Mutational analysis of a nanobody designed against a phage integrase SAM-like domain protein

The target was a phage integrase N-terminal SAM-like domain-containing protein from Galbibacter pacificus, possibly a single domain of it: MQIHPINREAYAKMRNQLELKAYSANTIRMYLSEFAHLLKLLNDYPVKRLTSQCLKDYFLYCLKQEKMCERKMNGKINAIKFYFEQVLHQPKMFFDIPRPKKPLTLPQNTK

The starting binder was a 120-residue nanobody (VHH): EVQLVESGGGLVQAGGSLRLSCAASGFTSEIERMTWYRQAPGKEREWVAAIFAGTMILYADSVKGRFTISRDNSKNTVYLQMNSLKPEDTAVYYCNVGEQKRRGDITDYWGQGTQVTVSS

Predicted complex (target, then binder):
């Protein structure tokens, strides 16, 4: 699965901004991975047209379908907020998303 | 075998309504995305509406407020309720289903399409 051409510029701009802000290579990889998940799900819908409500729905989807723990969910939210706040220069966003303290079904020998 | 069965197309007068259905079967993994596309004669296929596992819903600007996508998880069926139809909505409507085999690995399946014709 690849990022649709309509969203490839958004991905490139996010990488550039992360590099300009001197984020670590590991953090850049993690943020781009989480952003790519959203872009692949959107397919040919432009990411910059998403509203805060759509993003809230996306986070709820990720929480329910991927059974994310608090750490993983916070990482995804931070990565997505970075795009809209730092790349698109939108006002800071706040999401009222439940953050489970322990993973629902994550195996221990991941990564 | 994966099968997508589309139905509900037809001829309708402008201002009328139709409900399209796409029944998905034969999937062995979670269905990640269900999307309606349409293609008018001489035009490229365009994205219309999508639903992600029943929680995230997106619409093209041209159909927002007139079309409603929904999903019946018990039947693995997606619907597209089309109200206030216009002649420019005339197209073959295709169902696209994204199955996640592995995390981040989505395979797309396409239906054969159902014709929607809106007369003025």
């Amino acid at each position: 699965m690849q990022i649709h051409p309509i969203n490839r510029e958004a991905y490139a701009k996010m990488r550039n901004q992360l590099e300009l802000k001197a984020y670590s290579a590991n953090t850049i990889r993690m943020y781009l991975s989480e952003f790519a998940h959203l872009l692949k799900l959107l397919n040919d819908y432009p990411v910059k047209r998403l509203t805060s409500q759509c993003l809230k729905d996306y986070f709820l989807y990720c929480l329910k379908q991927e059974k994310m723990c608090e750490r993983k969910m916070n990482g995804k939210i931070n990565a997505i907020k970075f795009y809209f706040e730092q790349v698109l220069h939108q006002p800071k966003m706040f999401f009222d998303i439940p953050r489970p303290k322990k993973p629902l079904t994550l195996p221990q020998n991941t990564k | 075998e994966v099968q997508l069965v589309e139905s509900g197309g037809g001829l309708v007068q402008a201002g009328g309504s139709l409900r399209l259905s796409c029944a998905a079967s034969g999937f062995t993994s979670e269905i990640e995305r269900m999307t309606w596309y349409r293609q008018a004669p001489g035009k490229e296929r365009e994205w219309v509406a999508a639903i992600f596992a029943g929680t995230m819903i997106l619409y093209a600007d041209s159909v927002k407020g007139r079309f409603t996508i929904s999903r019946d998880n018990s039947k693995n069926t997606v619907y597209l309720q089309m109200n206030s139809l216009k002649p420019e909505d005339t197209a073959v409507y295709y169902c696209n289903v994204g199955e996640q085999k592995r995390r981040g690995d989505i395979t797309d399946y396409w239906g054969q399409g159902t014709q929607v014709t809106v007369s003025s």

The site was largely helical, with target Leu41, Leu42, Tyr45, Leu50 and Tyr61 offering nonpolar surface to the binder's CDR1 and CDR2. The framework met target Asp44, Tyr45 and Arg49, and CDR3 reached target Met1 and Glu66. Numbering is sequential along each chain and follows no antibody scheme, and residues belong to the binder unless assigned to the target. All structures and binding changes came from computational modelling, and none was measured. Each mutant was made from, and compared with, the best design so far, termed the working design.

1. F52W and T55I altered CDR2, where Phe52 rested on target Leu41 and Leu42 and Thr55 grazed target Asp57. In terms of predicted binding, the mutant was a large step backward from the working design and was dropped. It could not be placed reliably on the target. The larger indole may have fitted poorly against the two leucines, although an effect of Ile55 could not be excluded.

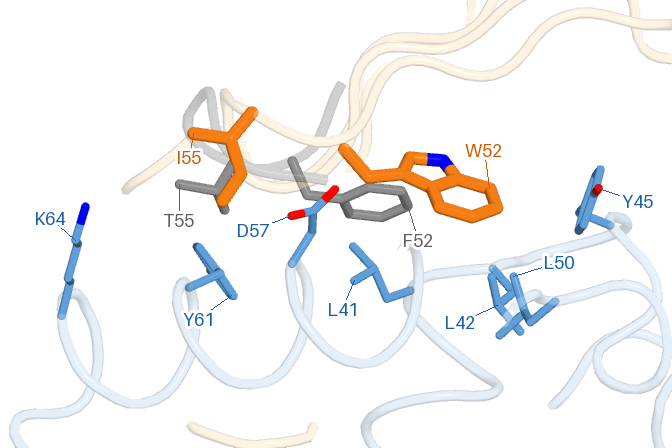
F52W and T55I near target Leu41, Leu42 and Asp57, with old side chains in gray, new ones in orange and target residues in blue. The close-ups each come from a single predicted structure, whose polar contacts are dashed; the text goes by what most predictions agree on, which may be fewer bonds.

2. M56R in CDR2 was paired with G104S in CDR3. Met56 lightly touched target Leu42, Leu50, Cys54, Asp57 and Tyr58, and Gly104 brushed target Met1 and Lys40. Predicted binding deteriorated sharply versus the working design, which was retained. No dependable complex emerged. Despite the nearby aspartate, the mostly nonpolar surroundings of position 56 may have disfavored arginine, or serine may have restricted the CDR3 backbone.

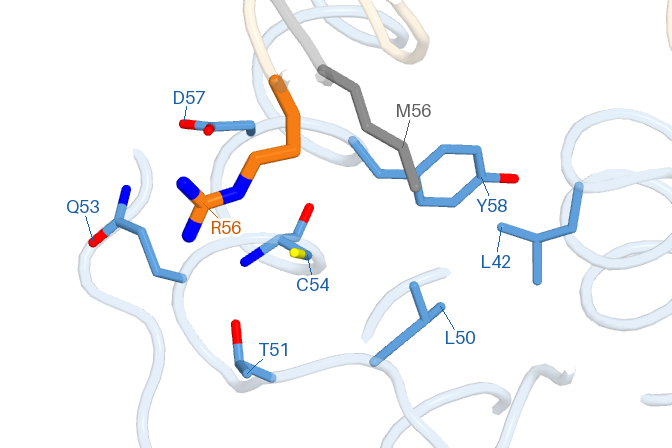
M56R with target Leu42, Leu50, Cys54, Asp57 and Tyr58.

3. F52L and M56Q replaced the ring lying on target Leu41 and Leu42 and the methionine loosely adjoining target Leu50 and Cys54. The computed change in binding was a large decrease, and neither mutation was kept. The binding geometry was uncertain. A smaller side chain at 52 and a polar amide at 56 plausibly left the hydrophobic patch less well covered.

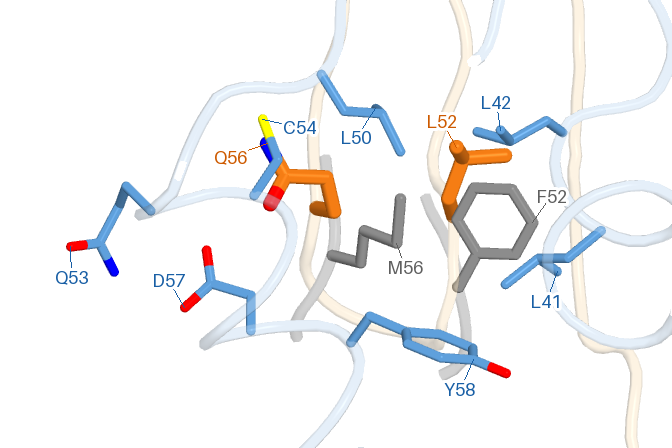
F52L and M56Q with target Leu41, Leu42, Leu50 and Cys54.

4. E32V in CDR1 was combined with I106K in CDR3. Glu32 lay against target Leu41 and Tyr61, hydrogen-bonding to the latter, and Ile106 contacted target Met1. For predicted binding, the pair was neither a gain nor a loss, so the working design stood. Val32 retained only target Leu41, and Lys106 just reached target Lys40. Arg33 gained contact with target Asn43, while Arg103 lost its salt bridge to target Glu66. These changes may have offset one another.

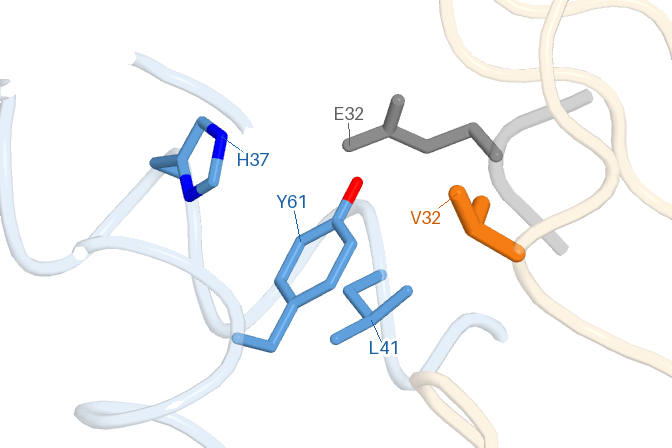
E32V with target His37, Leu41 and Tyr61.

5. F52Y and L58I changed two CDR2 residues, Phe52 on target Leu41 and Leu42, and Leu58 on target Tyr45 and Leu50. Modelled binding improved, and the mutant became the working design. Tyr52 kept both leucine contacts, while Ile58 held target Tyr45 and exchanged target Leu50 for Cys54. Arg33 also met target Asn43. Preserving a six-membered ring while shifting an aliphatic branch probably refined the fit, but neither mutation was tested alone.

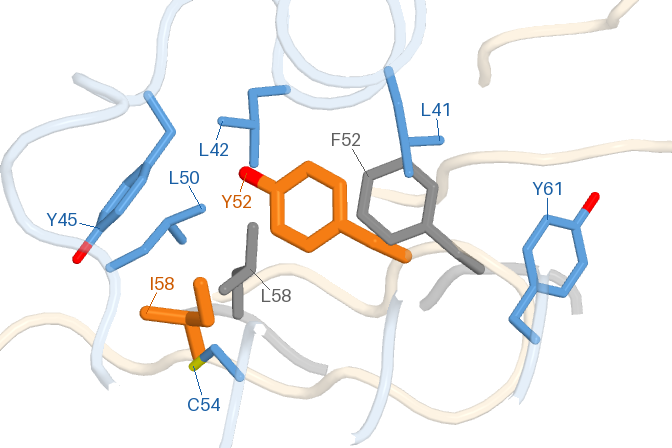
F52Y and L58I with target Leu41, Leu42, Tyr45, Leu50 and Cys54.

6. E32L and I106L placed leucines in CDR1 and CDR3. In the working design, Glu32 hydrogen-bonded to target Tyr61, and Ile106 now lay against target Leu41. The predicted change in binding was an increase, and both mutations were carried forward. Leu32 packed against target Leu41 and Tyr61, and Leu106 against target Met1. Nonpolar side chains may have suited these partners well enough to outweigh the lost hydrogen bond, particularly as a carboxylate is costly to remove from water.

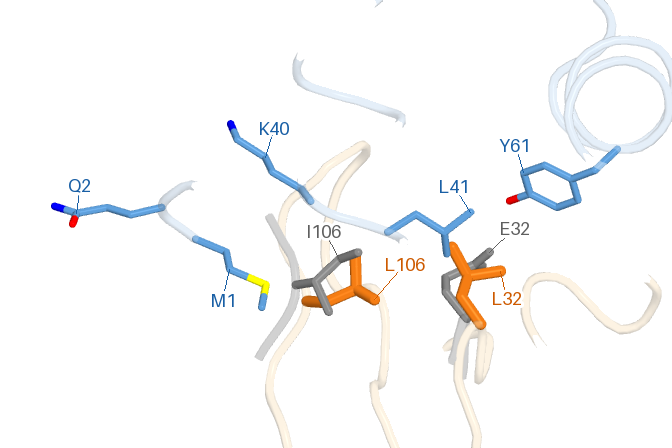
E32L and I106L with target Met1, Leu41 and Tyr61.

7. I58L restored the original CDR2 leucine, and R103K shortened a basic CDR3 side chain. Ile58 contacted target Tyr45 and Cys54. Arg103 formed salt bridges with target Glu34 and Glu66 and lay against target His37, near the like charge of target Lys76. In terms of expected binding, this was a major setback, and the working design was retained. No reliable placement was found. Since the starting design had accommodated Leu58, suspicion fell on lysine, whose amine may span two carboxylates less readily than a guanidinium group.

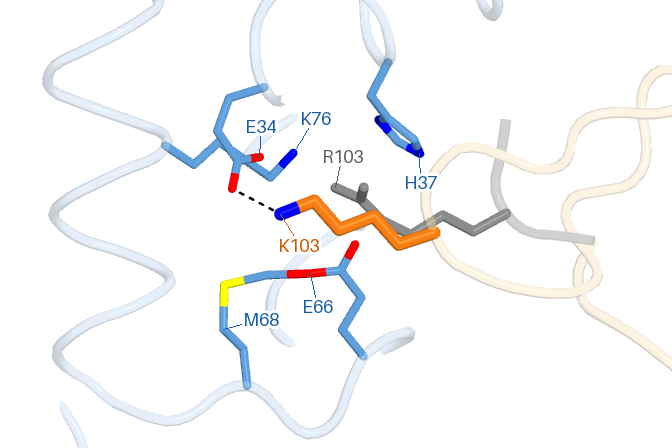
R103K with target Glu34, His37, Glu66 and Lys76.

8. A53L in CDR2 was combined with K101I in CDR3. Ala53 touched only target Tyr61, and Lys101 had no consistent partner. Predicted binding improved over the working design, which this mutant replaced. Leu53 reached target Leu41, Tyr58 and Tyr61, whereas Ile101 still lacked a steady contact. Glu30 gained a hydrogen bond to target Tyr61, and Leu32 loosened from target Leu41. Fuller packing of this hydrophobic patch by Leu53 was the likeliest explanation, although K101I could have contributed.

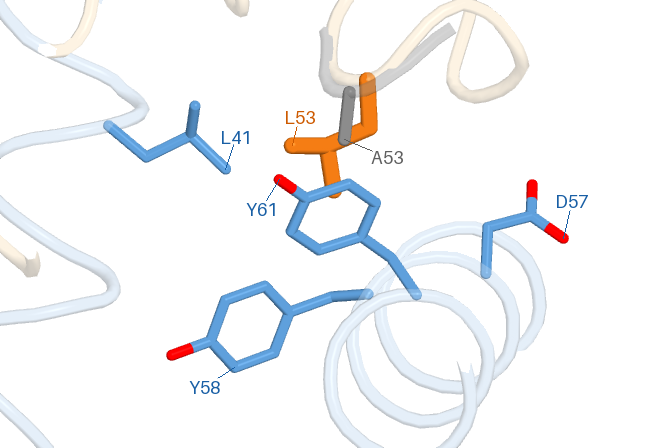
A53L with target Leu41, Tyr58 and Tyr61.

9. Y52P and R103L removed the ring on target Leu41 and Leu42 and the arginine bridging target Glu34 and Glu66. The computed effect on binding was a steep decrease, and the mutant was discarded. Its position on the target was unresolved. Proline could have distorted CDR2 while covering less surface, and leucine cannot form salt bridges, so two separate parts of the interface may have suffered.

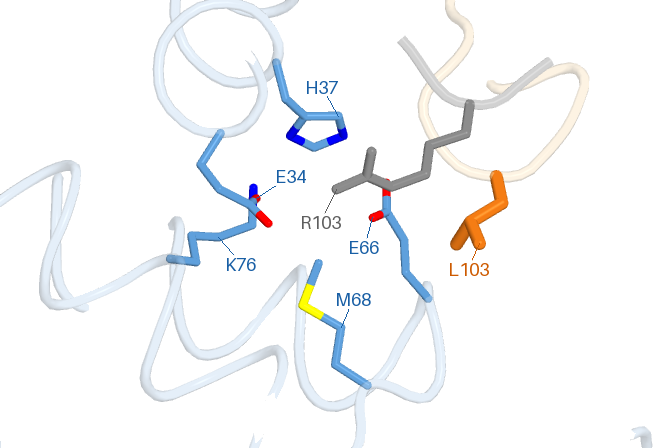
R103L with target Glu34, His37 and Glu66.

10. L53A was paired with D105N in CDR3. Leu53 contacted target Leu41, Tyr58 and Tyr61, and Asp105 hydrogen-bonded to the backbone of target Met1. In predicted binding, the pair was a step backward from the working design and was not adopted. Ala53 kept only target Tyr61, and Asn105 touched target Met1 without the hydrogen bond. Leu32 regained target Leu41, but Glu30 lost its bond to target Tyr61. Reduced packing at 53 and the missing hydrogen bonds could each have contributed.

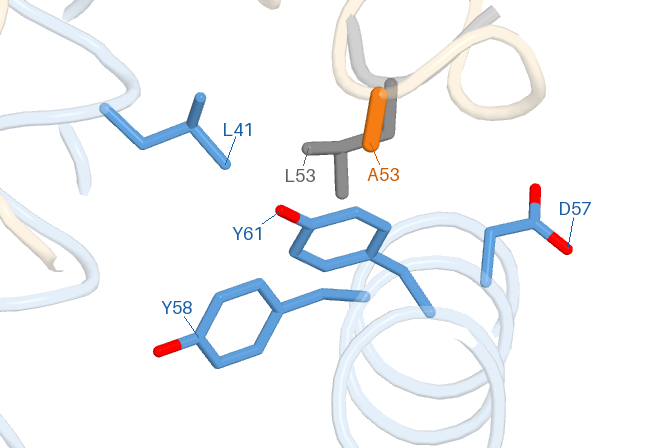
L53A with target Leu41, Tyr58 and Tyr61.

11. R33F in CDR1 accompanied G104N in CDR3. Arg33 hydrogen-bonded to the backbone of target Lys40 and Leu41 and rested on target Asn43, while Gly104 grazed target His37 and Lys40. Modelled binding deteriorated markedly, leaving the working design in place. Phe33 lay instead on target Met1, and Asn104 on target His37. Target Met1 also gained a backbone hydrogen bond with Leu106 and contact with Asp108, but lost its bond to Asp105. The new contacts apparently did not replace the arginine's hydrogen bonds, which a phenyl ring cannot make, though losing glycine may also have mattered.

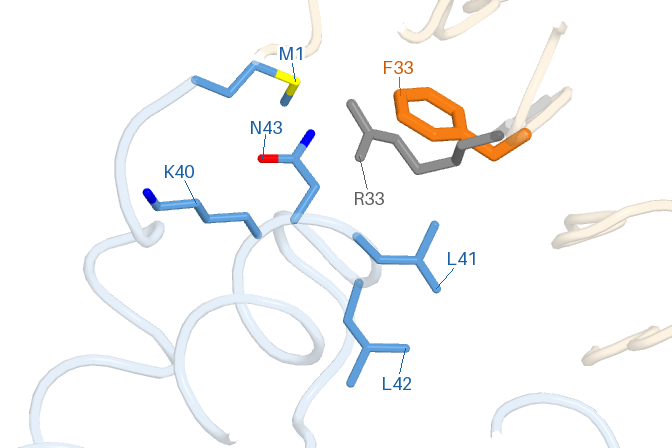
R33F with target Met1, Lys40, Leu41 and Asn43.

12. R33N and L106T introduced short polar side chains where Arg33 bonded to the backbone of target Lys40 and Leu41, and Leu106 contacted target Met1. The predicted binding change was a large decrease, and both mutations were dropped. No trustworthy complex was obtained. Asparagine can donate hydrogen bonds but was perhaps too short to reach the same backbone, and threonine offered less nonpolar surface than leucine.

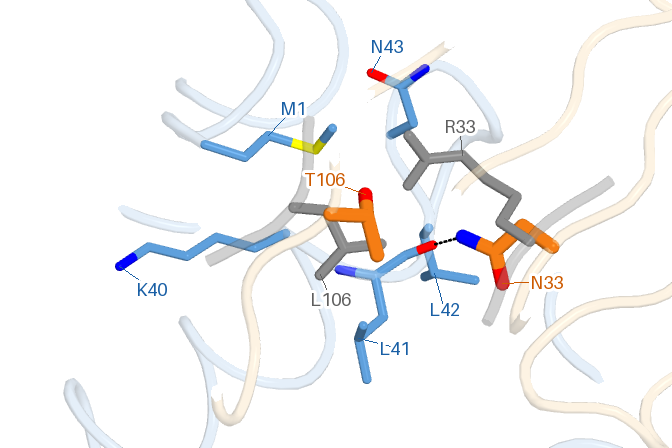
R33N and L106T with target Met1, Lys40, Leu41 and Asn43.

13. R33P and L53Q replaced the arginine bonded to the target backbone and the leucine lying among target Leu41, Tyr58 and Tyr61. In terms of computed binding, the mutant fell far behind the working design and was set aside. It could not be positioned with confidence. Proline has no hydrogen-bond donor and may have bent CDR1, while glutamine would have brought a polar amide into a hydrophobic patch.

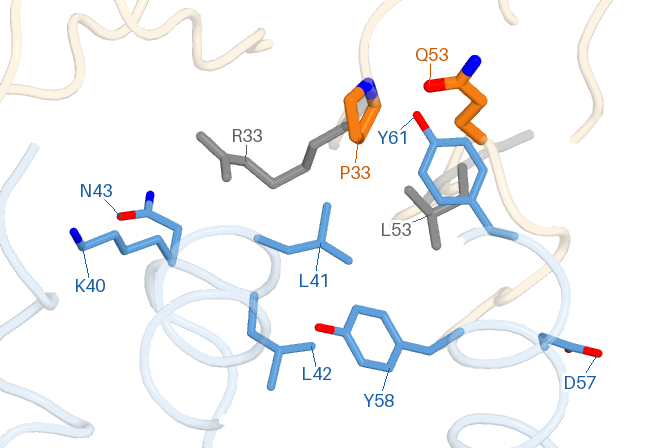
R33P and L53Q, with the mutant laid onto the earlier design's pose, near target Lys40, Leu41, Tyr58 and Tyr61.

14. L53Y and L106P exchanged two leucines, the first contacting target Leu41, Tyr58 and Tyr61 and the second target Met1. Expected binding deteriorated greatly versus the working design, which was kept. The model gave no reliable arrangement of the chains. A rigid tyrosine ring may have been too large at 53, or proline may have disturbed CDR3.

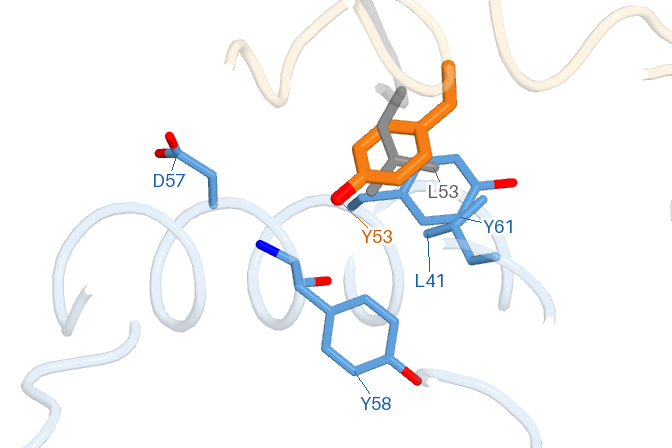
L53Y with target Leu41, Tyr58 and Tyr61.

15. L32I in CDR1 and I57L in CDR2 changed side-chain branching. Leu32 by now only skimmed target Leu41 and Tyr61, and Ile57 had no persistent target contact. The modelled change in binding was a decrease, and neither mutation was adopted. Ile32 packed against target Leu41, and Leu57 remained unengaged. Met56 lost its packing against target Asp57, and Asp105 its hydrogen bond to target Met1. Contacts at the mutated positions did not explain the result, which may have reflected indirect loop shifts.

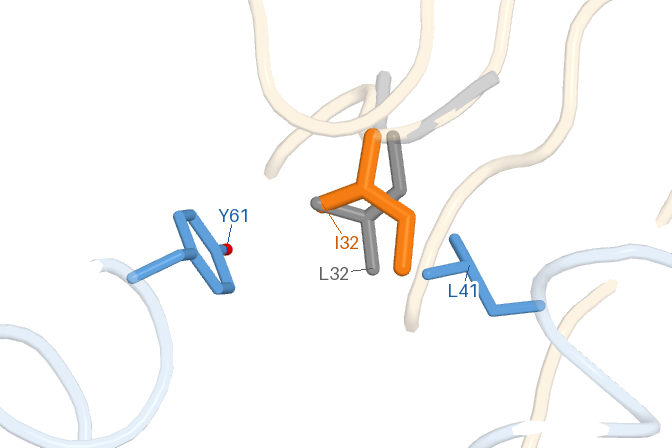
L32I with target Leu41 and Tyr61.

16. L53A and R103G truncated the leucine on target Leu41, Tyr58 and Tyr61 and the arginine engaging target Glu34, His37 and Glu66. For predicted binding, this was a step down from the working design, which stood. Ala53 retained only target Tyr61, and Gly103 brushed target Lys40. Glu30 lost its bond to target Tyr61, and Asp105 and Leu106 let go of target Met1. Asp105 instead touched target Gln2 and formed a salt bridge with target Lys40. Flexibility from glycine may have allowed this partial compensation, since the mutants carrying Lys103 or Leu103 fell further, albeit with different accompanying mutations.

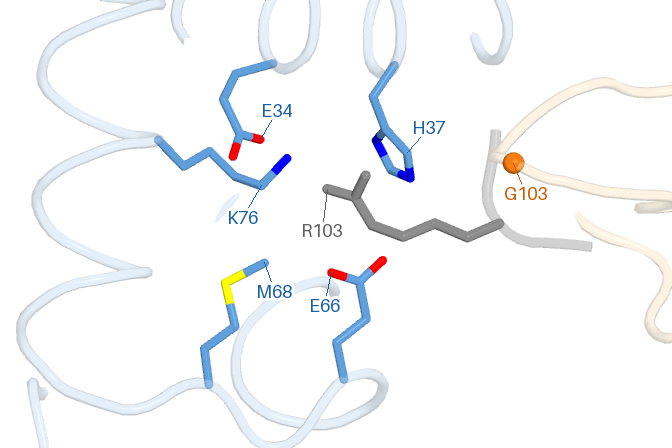
R103G with target Glu34, His37 and Glu66.

17. T55S and L106P altered Thr55, in marginal contact with target Asp57, and Leu106, which rested on target Met1. Predicted binding deteriorated severely versus the working design, and the mutant was not kept. Ser55 preserved the marginal contact, but Pro106 had no stable partner. Arg103 lost its salt bridge to target Glu34 and its packing against target His37 and Glu66, while Ile101 reached target Leu41 and Asp108 bonded to target Asn43. Proline probably reshaped CDR3, consistent with mutant 14, although it was never tested alone.

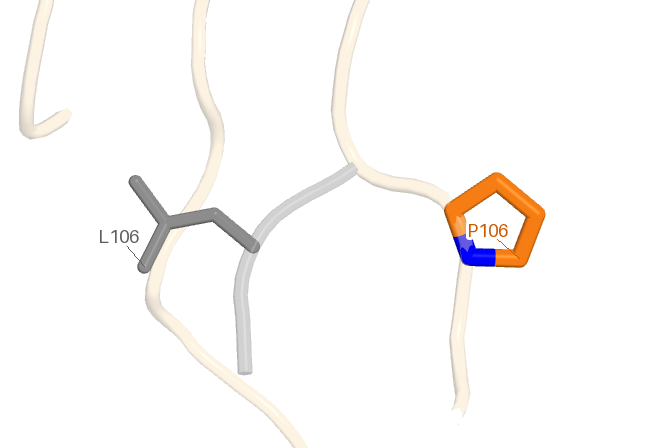
L106P, with the old binder laid onto the new pose and no target residue close enough to be drawn.

The best design overall was mutant 8, which carried E32L, F52Y, A53L, L58I, K101I and I106L. Its interface was modelled with confidence, and its predicted binding was far better than that of the starting design.

Its sequence was: EVQLVESGGGLVQAGGSLRLSCAASGFTSEILRMTWYRQAPGKEREWVAAIYLGTMIIYADSVKGRFTISRDNSKNTVYLQMNSLKPEDTAVYYCNVGEQIRRGDLTDYWGQGTQVTVSS

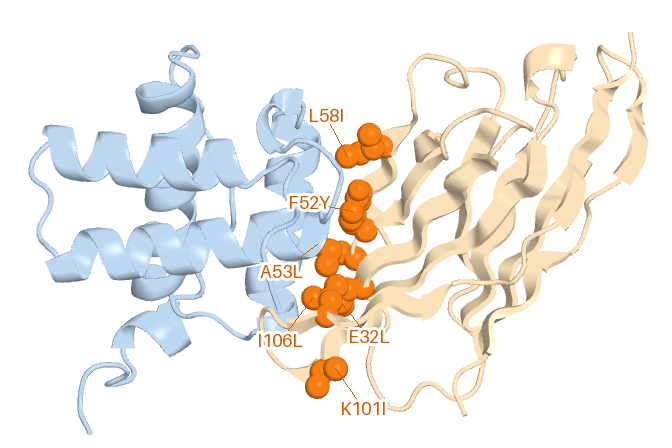
The final complex, with the target in pale blue, the binder in pale orange and side chains differing from the start as orange spheres.

The predictions favored a closely fitted hydrophobic center built on CDR2. This comprised a tyrosine ring at 52 over target Leu41 and Leu42, leucine at 53 against target Leu41, Tyr58 and Tyr61, methionine at 56 on target Cys54 and Asp57, and isoleucine at 58 on target Tyr45 and Cys54. Leucines at 32 and 106 were favored at the margins, the latter covering target Met1.

Around this center, the models favored arginine at 33 for hydrogen bonds to the backbone of target Lys40 and Leu41, and at 103 for salt bridges to target Glu34 and Glu66. Glu30 and Asp105 added hydrogen bonds to target Tyr61 and Met1, respectively. Framework Tyr37, Trp47 and Asp61 met target Asp44, Tyr45 and Arg49 but were never varied.

Predicted binding fell in mutants that put proline in the contacting loops, replaced either arginine or Gly104, placed polar residues at 53 or 56, shrank 53 to alanine, or introduced the bulkier Trp52 or Tyr53. Because mutations always came in pairs, these preferences at individual positions remained inferences.